Designing a minibinder against a DUF3828 domain-containing protein

A phenylalanine on a loop, with acidic residues just beyond it, is the landmark of this site on the target, a DUF3828 domain-containing protein. The rest of the site is also mostly loops, mixing aspartates and glutamates with hydrophobic side chains.

Target sequence: MIRKLALIALPLALCAAPAFADDSTDLDAAVTALYAPYGADAPDWDTVRALKNYSAATEALIGEWDKGLPEDEVTELGDFDWLCECQDWDSSAFKLVIQPHPAPADGKAEVTAKIELGFDETRSERFLMVKEGGAWKVDDIFSEAFPKGLRAALKAAIANPRVE

Starting binder, 87 residues: DEEFEKLFEELEEVLEKEGSFKALRDFLRKHGLPFPFSPAVIQQIRNGILYFKNPEKYPFSEEEAEKFREYFRKQFEKVKKKAEEKQ

A model of the two together, with the target as the first chain:
Amino acid sequence: MIRKLALIALPLALCAAPAFADDSTDLDAAVTALYAPYGADAPDWDTVRALKNYSAATEALIGEWDKGLPEDEVTELGDFDWLCECQDWDSSAFKLVIQPHPAPADGKAEVTAKIELGFDETRSERFLMVKEGGAWKVDDIFSEAFPKGLRAALKAAIANPRVE
Amino acid sequence: DEEFEKLFEELEEVLEKEGSFKALRDFLRKHGLPFPFSPAVIQQIRNGILYFKNPEKYPFSEEEAEKFREYFRKQFEKVKKKAEEKQ
């Protein structure tokens, strides 16, 4: 009596996209890349902060804000990393879950990321993404830290550079 | 808890010598405490760091000192609980 061996066919996972890359795939990859440095071998948040990709308009606001920073290091926006809304995290426990979202349209998209930071800490961040020069960039961030968005927080800090 | 009290005394000495978020983060990491404090909690921790850096310019009430200590006690208890669950 011959036993049937079930061959589990390994699926061919390398379905190369055509030369016209899928915007939804590229969008999810861009958001994933923002958080790639937060994993097990993550550098400190000062270093991770330098790796971020903002839109030209948001980079201009960041640059203006940075020029106006007070002489002391303690500022409202400068004291935490905006992608984790934290000073530190357990990189071995870090997780990213991109939420279901509409397909991008007209070089714009909205993506919500939920992250786990360890110590039962989580964040939910809603990204406004724009496509510039063929790459997806962060235009704005809405979250508990930025209820009116990162751009509004930057504008407020530029207008009032010292925090009381 | 005697263990926390000793840890916190060490933290105070570190912040008195080098009052910065970097010094705080480095100390906490050395003790296995890479806490992801929220921005609201970070704002309150800032006041404690300023006090240890320059207590004459940035005074700290007993109530504020207890809040500062309590933030770290809570996180220490979480790590201690996780370590016990692994046993």
């Amino acid at each position: 009596m011959i036993r049937k061996l079930a061959l589990i066919a390994l699926p061919l996972a390398l379905c190369a996209a055509p030369a016209f890359a899928d915007d939804s795939t590229d969008l999810d990859a861009a958001v994933t890349a923002l958080y790639a440095p937060y994993g097990a071998d993550a550098p400190d948040w000062d270093t991770v902060r330098a790796l971020k990709n903002y839109s030209a308009a948001t980079e201009a606001l960041i640059g203006e804000w940075d020029k106006g920073l007070p002489e002391d290091e303690v500022t409202e926006l400068g004291d935490f990393d905006w992608l984790c809304e934290c000073q530190d995290w357990d990189s071995s426990a870090f997780k990213l879950v991109i939420q279901p979202h509409p397909a991008p349209a007209d070089g714009k998209a909205e993506v919500t990321a939920k992250i786990e930071l360890g110590f039962d800490e989580t964040r939910s961040e809603r990204f406004l993404m724009v496509k510039e020069g063929g790459a997806w960039k962060v235009d704005d961030i809405f979250s508990e830290a930025f209820p009116k968005g990162l751009r509004a927080a930057l504008k407020a800090a530029i207008a009032n550079p010292r925090v009381e | 808890d005697e263990e926390f009290e000793k840890l916190f005394e060490e933290l105070e000495e570190v912040l008195e010598k080098e009052g910065s978020f970097k010094a705080l983060r480095d100390f906490l990491r050395k003790h296995g405490l890479p806490f992801p404090f929220s921005p609201a909690v970070i704002q309150q921790i800032r006041n404690g760091i300023l006090y240890f850096k320059n207590p004459e310019k940035y005074p700290f009430s007993e109530e504020e000192a207890e809040k500062f200590r309590e933030y770290f006690r809570k996180q220490f208890e979480k790590v201690k609980k996780k370590a016990e669950e692994k046993q």

All structures and outcomes here come from a model's predictions, and none has been measured.

At the start, the binder's second helix meets target Trp45, Gln87 and Asp88, the following loop lies against that phenylalanine, Phe119, and the third helix reaches target Val74 and Asp79. Each trial mutates the working design, the best so far, and is compared with it.

1. What happens when binder Gly19 changes to Arg and Ile45 to Phe? Neither original residue is in steady contact with the target. Result: The variant ranks far lower, and the model cannot place it reliably. Lost side-chain contacts do not explain this, though the added bulk might disturb the binder's fold. The starting sequence remains the working design.

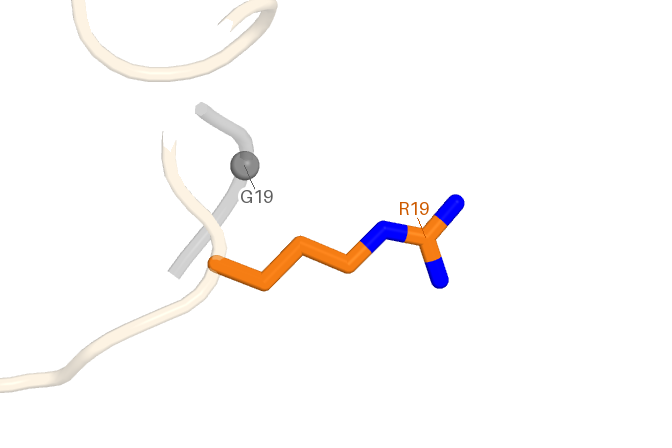
Gly19 to Arg, overlaid on the earlier pose, with the old residue gray and the new one orange; target residues, blue in close-ups, are too distant to appear. These views use one predicted model apiece and draw its polar contacts as dashes; only those that persist from model to model count as bonds in the text.

2. How does the binder fare with Ser38 to Pro and Phe60 to Leu, both in loops? Ser38 grazes target Glu85 and Arg123, while Phe60 makes no lasting contact. Result: It comes out far behind in the prediction, with no dependable placement. Such sparse contacts offer no explanation, and neither mutation can be blamed alone. The pair is dropped.

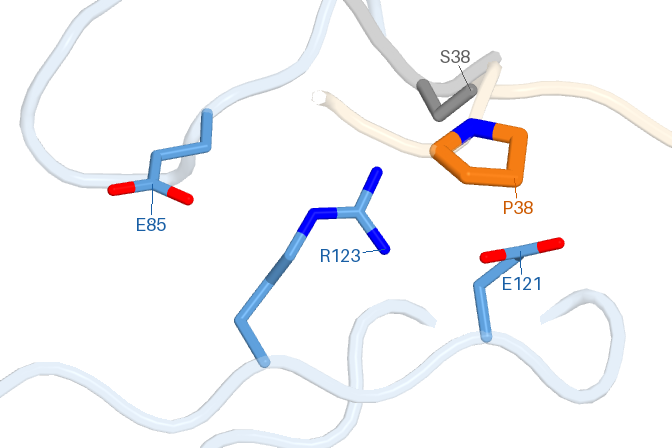
Ser38 to Pro, with target Glu85, Glu121 and Arg123.

3. What follows from Arg29 to Lys and Arg46 to Ala? Binder Arg29, on the second helix, forms a salt bridge with target Asp88. Arg46, on the third, pairs with target Asp79, rests on Val74 and hydrogen-bonds to the Thr75 backbone. Result: The variant is expected to be a much weaker binder and is discarded. Its position is uncertain, plausibly in part because alanine has neither arginine's reach nor its charge.

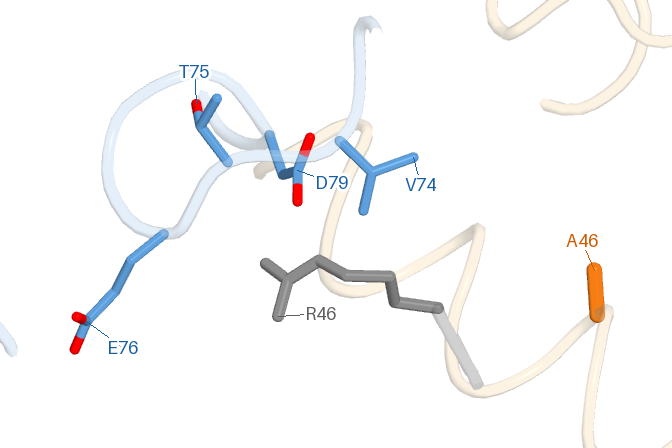
Arg46 to Ala, overlaid on the earlier pose beside target Val74, Thr75, Glu76 and Asp79.

4. What do Arg25 to His and Phe37 to Asp do? Binder Arg25, on the second helix, lies against target Trp45 and Asp88, and loop residue Phe37 brushes target Glu85, Cys86, Gln87 and Arg123. Result: The modelled interface deteriorates sharply, leaving no convincing arrangement. Replacing a positive charge and adding a negative one probably suits this acidic surface poorly. Neither mutation is kept.

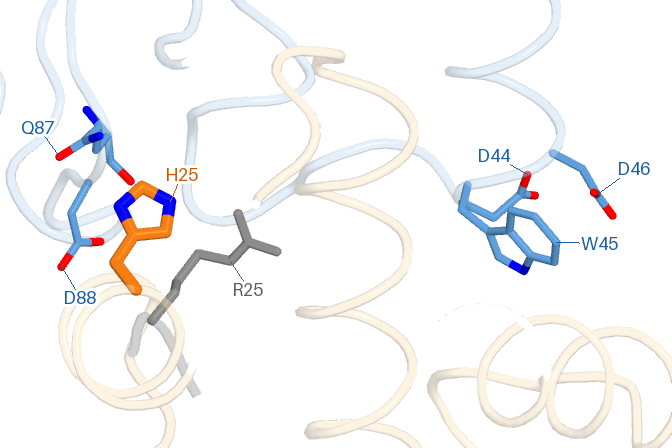
Arg25 to His, with target Trp45, Gln87 and Asp88 among the residues shown.

5. How does the binder respond to Pro36 to Ile and Ile42 to Tyr? Loop residue Pro36 nestles among target Trp89, Leu117, Phe119 and Glu121, its backbone hydrogen-bonding to Arg123. Ile42, on the third helix, touches target Cys86 and Gln87. Result: It is far less likely to bind, by the model, and has no reliable placement. Larger side chains may not fit these spots. The working design stands.

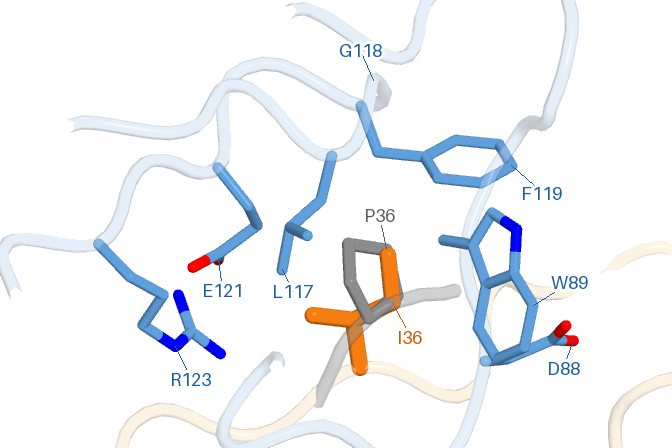
Pro36 to Ile, near target Trp89, Leu117, Phe119 and Glu121.

6. What comes of adding hydroxyl groups through Phe21 to Tyr and Phe37 to Tyr? Binder Phe21, on the second helix, rests on target Asp79 and Gln87, while Phe37 skims the target around Cys86. Result: The variant ranks far lower and is set aside. The model finds no settled complex, perhaps because a hydroxyl is costly to bury without a partner.

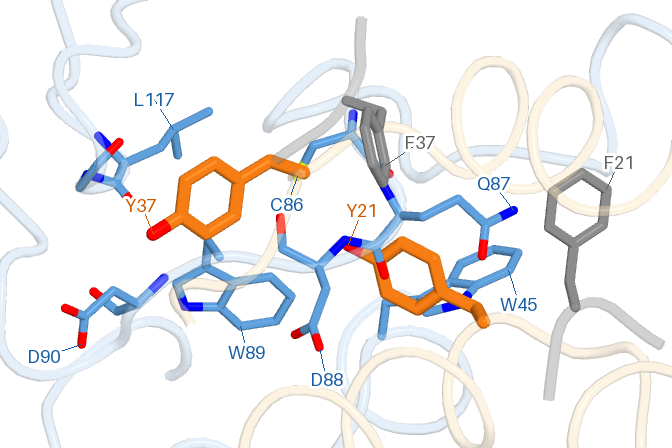
Phe37 to Tyr and Phe21 to Tyr, overlaid on the earlier pose near target Trp45, Cys86, Gln87 and Trp89.

7. What about Leu11 to Phe together with Ser38 to Pro? Binder Leu11, on the first helix, has no steady target contact, and Ser38 lightly touches target Glu85 and Arg123. Result: The variant comes out ahead in the prediction and becomes the working design. Phe11 stays off the target, and Pro38 only grazes Glu85, Glu121 and Arg123. Elsewhere, binder Arg29 hydrogen-bonds to the target's Pro43 backbone, Arg46 settles against target Thr75, and Ile49 meets target Val74. The benefit may be indirect, through the binder's shape, but trial 2 shows that this proline does not guarantee it.

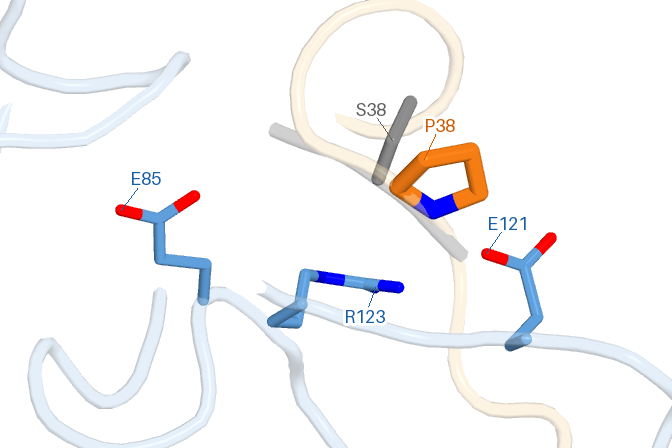
Ser38 to Pro, beside target Glu85, Glu121 and Arg123.

8. What is the effect of Phe35 to Leu and Arg46 to Trp? The binder's loop residue Phe35 leans on target Phe119. Arg46 lies along target Val74, Thr75 and Glu76, hydrogen-bonding to the backbone there and pairing with Asp79. Result: The modelled interface deteriorates, so neither is kept. Leu35 retains Phe119 and adds a backbone hydrogen bond to target Gln87. Trp46 extends to target Arg162 and Val163 but loses arginine's hydrogen bonds and salt bridge, for which broader packing may not compensate.

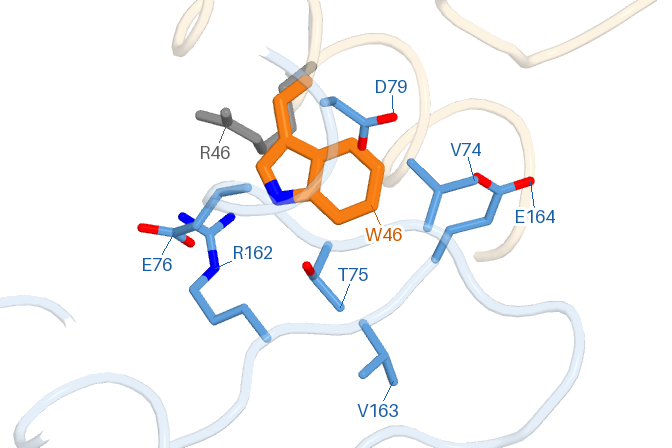
Arg46 to Trp, with target Val74, Glu76, Asp79, Arg162 and Val163.

9. Where do Pro34 to Lys and Gln75 to Arg lead? In the binder's loop, Pro34 contacts target Asp88, Trp89 and Phe119. Gln75, on the fourth helix, just reaches Phe119. Result: The variant is expected to be a weaker binder and is dropped. Arg75 gains a salt bridge to target Glu121 and a hydrogen bond to the Phe119 backbone. However, Lys34 gives up Trp89 and binder Arg25 leaves target Trp45, losses that may outweigh the new polar contacts.

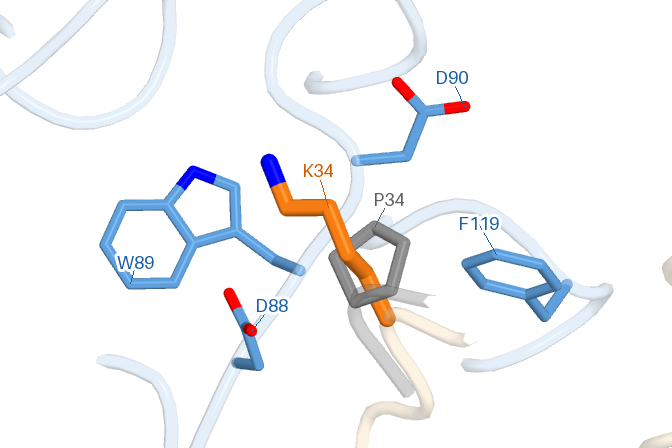
Pro34 to Lys, with target Asp88, Trp89, Asp90 and Phe119.

10. How do Arg29 to Lys and Phe68 to Met affect the binder? Arg29 pairs with target Asp88 and hydrogen-bonds to the Pro43 backbone. Phe68, on the fourth helix, has no regular target partner. Result: The variant falls far behind in the prediction and is discarded. Lys29 keeps only the salt bridge, Met68 stays off the target, and binder Phe21 loses target Val74 and Gln87. Charge alone may be insufficient at position 29, or methionine may unsettle the fold.

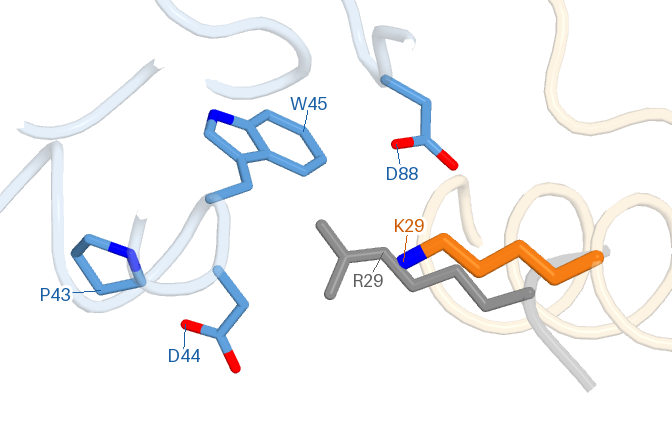
Arg29 to Lys, with target Pro43, Asp44, Trp45 and Asp88.

11. What happens with Pro38 to Leu and Arg46 to Lys? Binder Pro38 skims target Glu85, Glu121 and Arg123, while Arg46 engages target Val74 through Glu76 and Asp79. Result: Binding is much less likely, by the model, which cannot position the variant with confidence. Lysine lacks arginine's flat hydrogen-bonding group and leucine frees the loop's backbone, so either could contribute. The working design is unchanged.

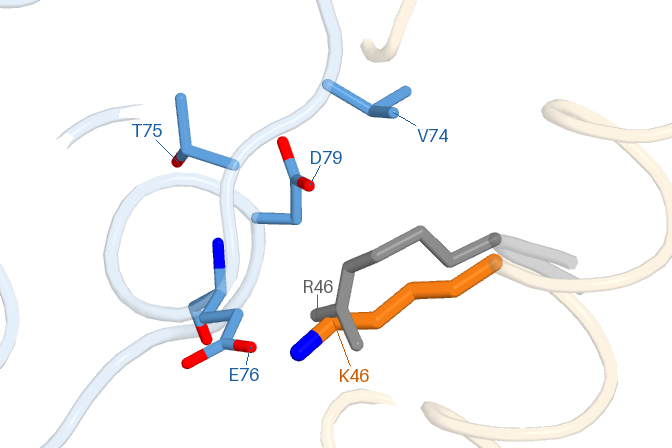
Arg46 to Lys, overlaid on the earlier pose beside target Val74, Thr75, Glu76 and Asp79.

12. What do Asn47 to Leu and Phe60 to Leu bring? Neither binder Asn47, on the third helix, nor loop residue Phe60 consistently touches the target. Result: The modelled interface improves, and both mutations join the working design. Leu47 only brushes target Glu164, and Leu60 makes no steady contact. The backbones of binder Phe35 and Phe37 gain hydrogen bonds to target Gln87, and Pro34 trades target Asp88 for Asp90. Binder Arg29 and Pro36 lose their hydrogen bonds to target Pro43 and Arg123, respectively. An indirect reseating of the loop may explain the gain, though neither mutation can take sole credit.

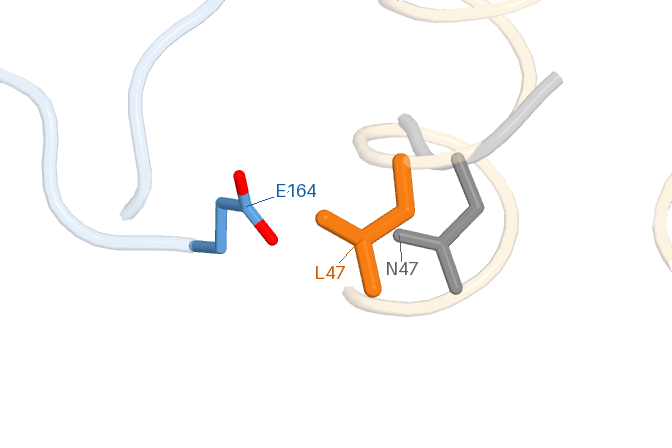
Asn47 to Leu, with target Glu164.

13. How does Phe35 to Leu fare alongside Arg46 to Gln? Binder Phe35 touches target Phe119 and bonds through its backbone to Gln87. Arg46 now simply lies along target Val74, Thr75 and Glu76. Result: The pair ranks far lower and is not kept. Leu35 preserves its contacts, and Gln46 hydrogen-bonds to target Asp79 and the Thr75 and Glu76 backbone. Yet binder Gln43 loses Glu76, and Lys57 loses its salt bridge to target Glu73. Removing a positive charge beside this acidic loop may contribute.

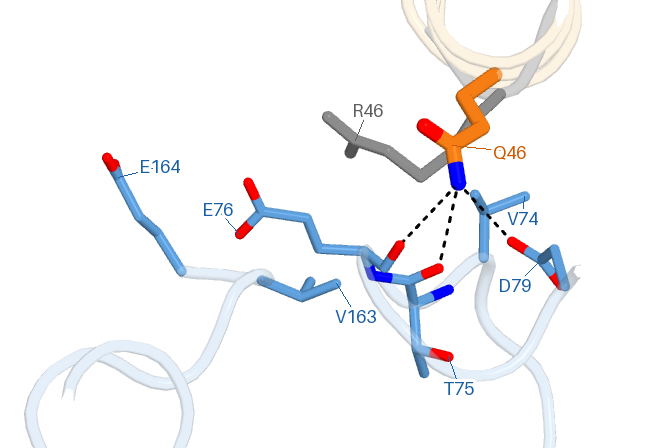
Arg46 to Gln, near target Val74, Thr75, Glu76 and Asp79.

14. What follows from Gly19 to Arg and Pro34 to Phe? Binder Gly19 now grazes target Val74, and Pro34 sits against target Trp89, Asp90 and Phe119. Result: A much weaker binder is expected, so the working design stands. Arg19 finds no steady partner, Phe34 exchanges Trp89 for Asp88, and binder Lys82 loses its packing on Phe119 and its salt bridge to target Glu121. Glycine and proline both shape loops, so either replacement could distort the fit.

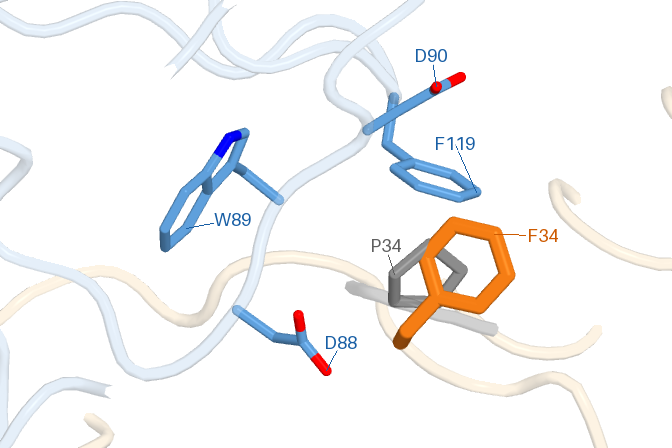
Pro34 to Phe, with target Asp88, Trp89, Asp90 and Phe119.

15. What comes of Phe21 to Tyr with Glu85 to Asp, both on the binder? Phe21 contacts target Val74, Asp79 and Gln87. The binder's Glu85, on the fourth helix, sits near the similarly charged target Asp120. Result: The variant comes out far behind in the prediction, lacks a trustworthy placement and is dropped. The echo of trial 6 casts suspicion on the tyrosine hydroxyl, although neither trial isolates it.

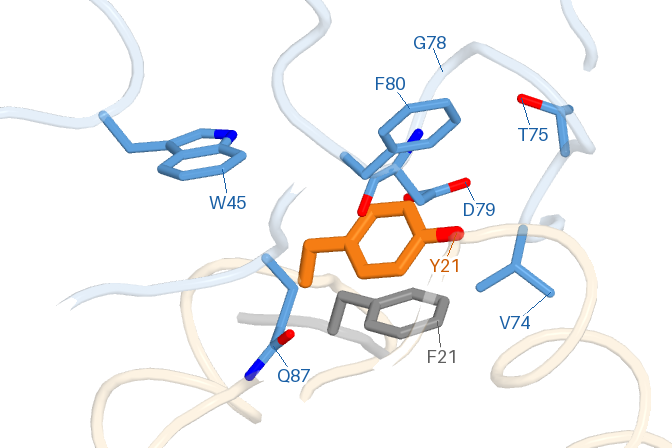
Phe21 to Tyr, overlaid on the earlier pose near target Val74, Asp79 and Gln87.

16. How does the binder's third helix take Gln43 to Asn and Ile49 to Pro? Gln43 touches target Glu76 and hydrogen-bonds to its backbone, and Ile49 rests on target Val74. Result: The modelled interface deteriorates greatly, and no clear arrangement emerges. Proline probably disrupts the helix, and asparagine may be too short to reach Glu76. Both are discarded.

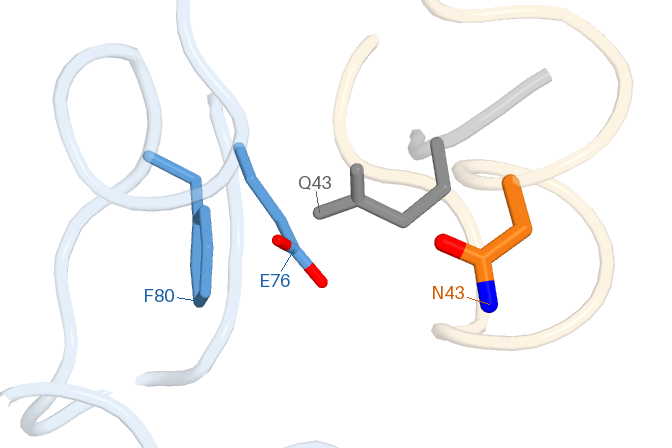
Gln43 to Asn, overlaid on the earlier pose beside target Glu76 and Phe80.

17. What is the effect of Pro38 to Asp and Ala83 to Ile? Binder Pro38 now rests against target Glu121, while Ala83, on the fourth helix, brushes target Phe119. Result: The variant is far less likely to bind, by the model, and is not adopted. Its placement is uncertain, but aspartate could repel Glu121, or isoleucine could crowd Phe119.

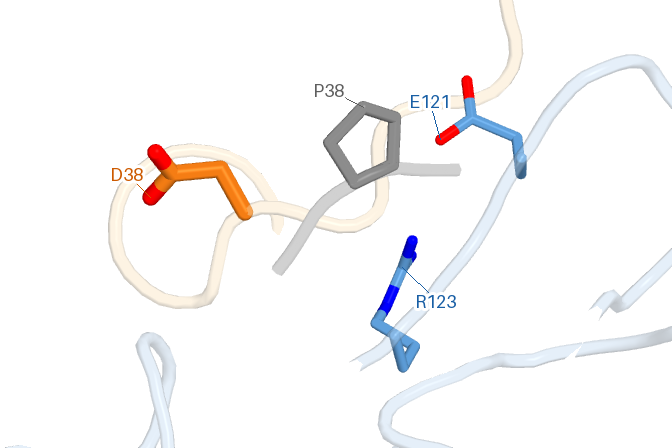
Pro38 to Asp, with target Glu121 and Arg123.

The best design overall comes from trial 12 and ranks far higher than the start, with a confidently predicted interface. It carries Leu11 to Phe, Ser38 to Pro, Asn47 to Leu and Phe60 to Leu.

Final binder: DEEFEKLFEEFEEVLEKEGSFKALRDFLRKHGLPFPFPPAVIQQIRLGILYFKNPEKYPLSEEEAEKFREYFRKQFEKVKKKAEEKQ

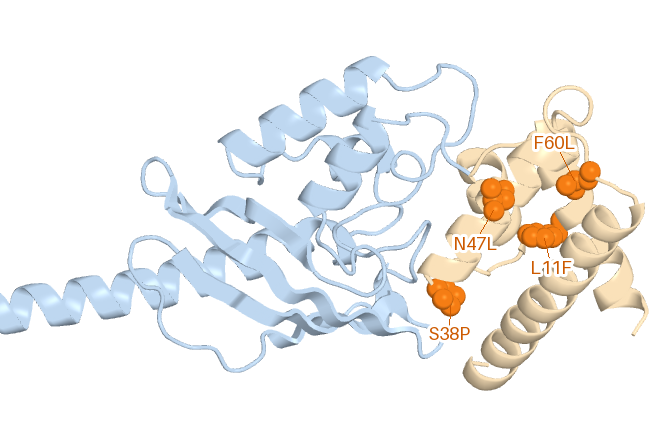
The final complex, with the target pale blue, the binder pale orange and the side chains that differ from the start as orange spheres.

The predictions favor a binder that meets this acidic site with long, positively charged side chains and covers its hydrophobic patches. On the binder's second helix, that means phenylalanine at 21 against target Val74, Asp79 and Gln87, and arginines at 25 and 29 around target Trp45 and Asp88. In the loop, prolines at 34 and 36 and phenylalanine at 35 gather around target Phe119, while the backbone at 35 and 37 bonds to target Gln87. On the third helix, Ile42 covers target Phe80 and Cys86, and Gln43, Arg46 and Ile49 follow the target from Val74 through Glu76. Binder lysines at 57, 82 and 86 pair with target Glu73, Glu121 and Asp90, respectively.

The predictions disfavor variants that replace the interface arginines or loop prolines, put aspartate at 37 or 38, tyrosine at 21 or arginine at 19, or introduce proline at 49. Because mutations come in pairs, each single-position lesson is an inference. The favored changes leave the main contact residues intact and fall at the rim of the interface or away from it. Even these depend on context: Pro38 and Leu60 together rank far lower in the starting design, yet both belong to the best one, alongside Phe11 and Leu47.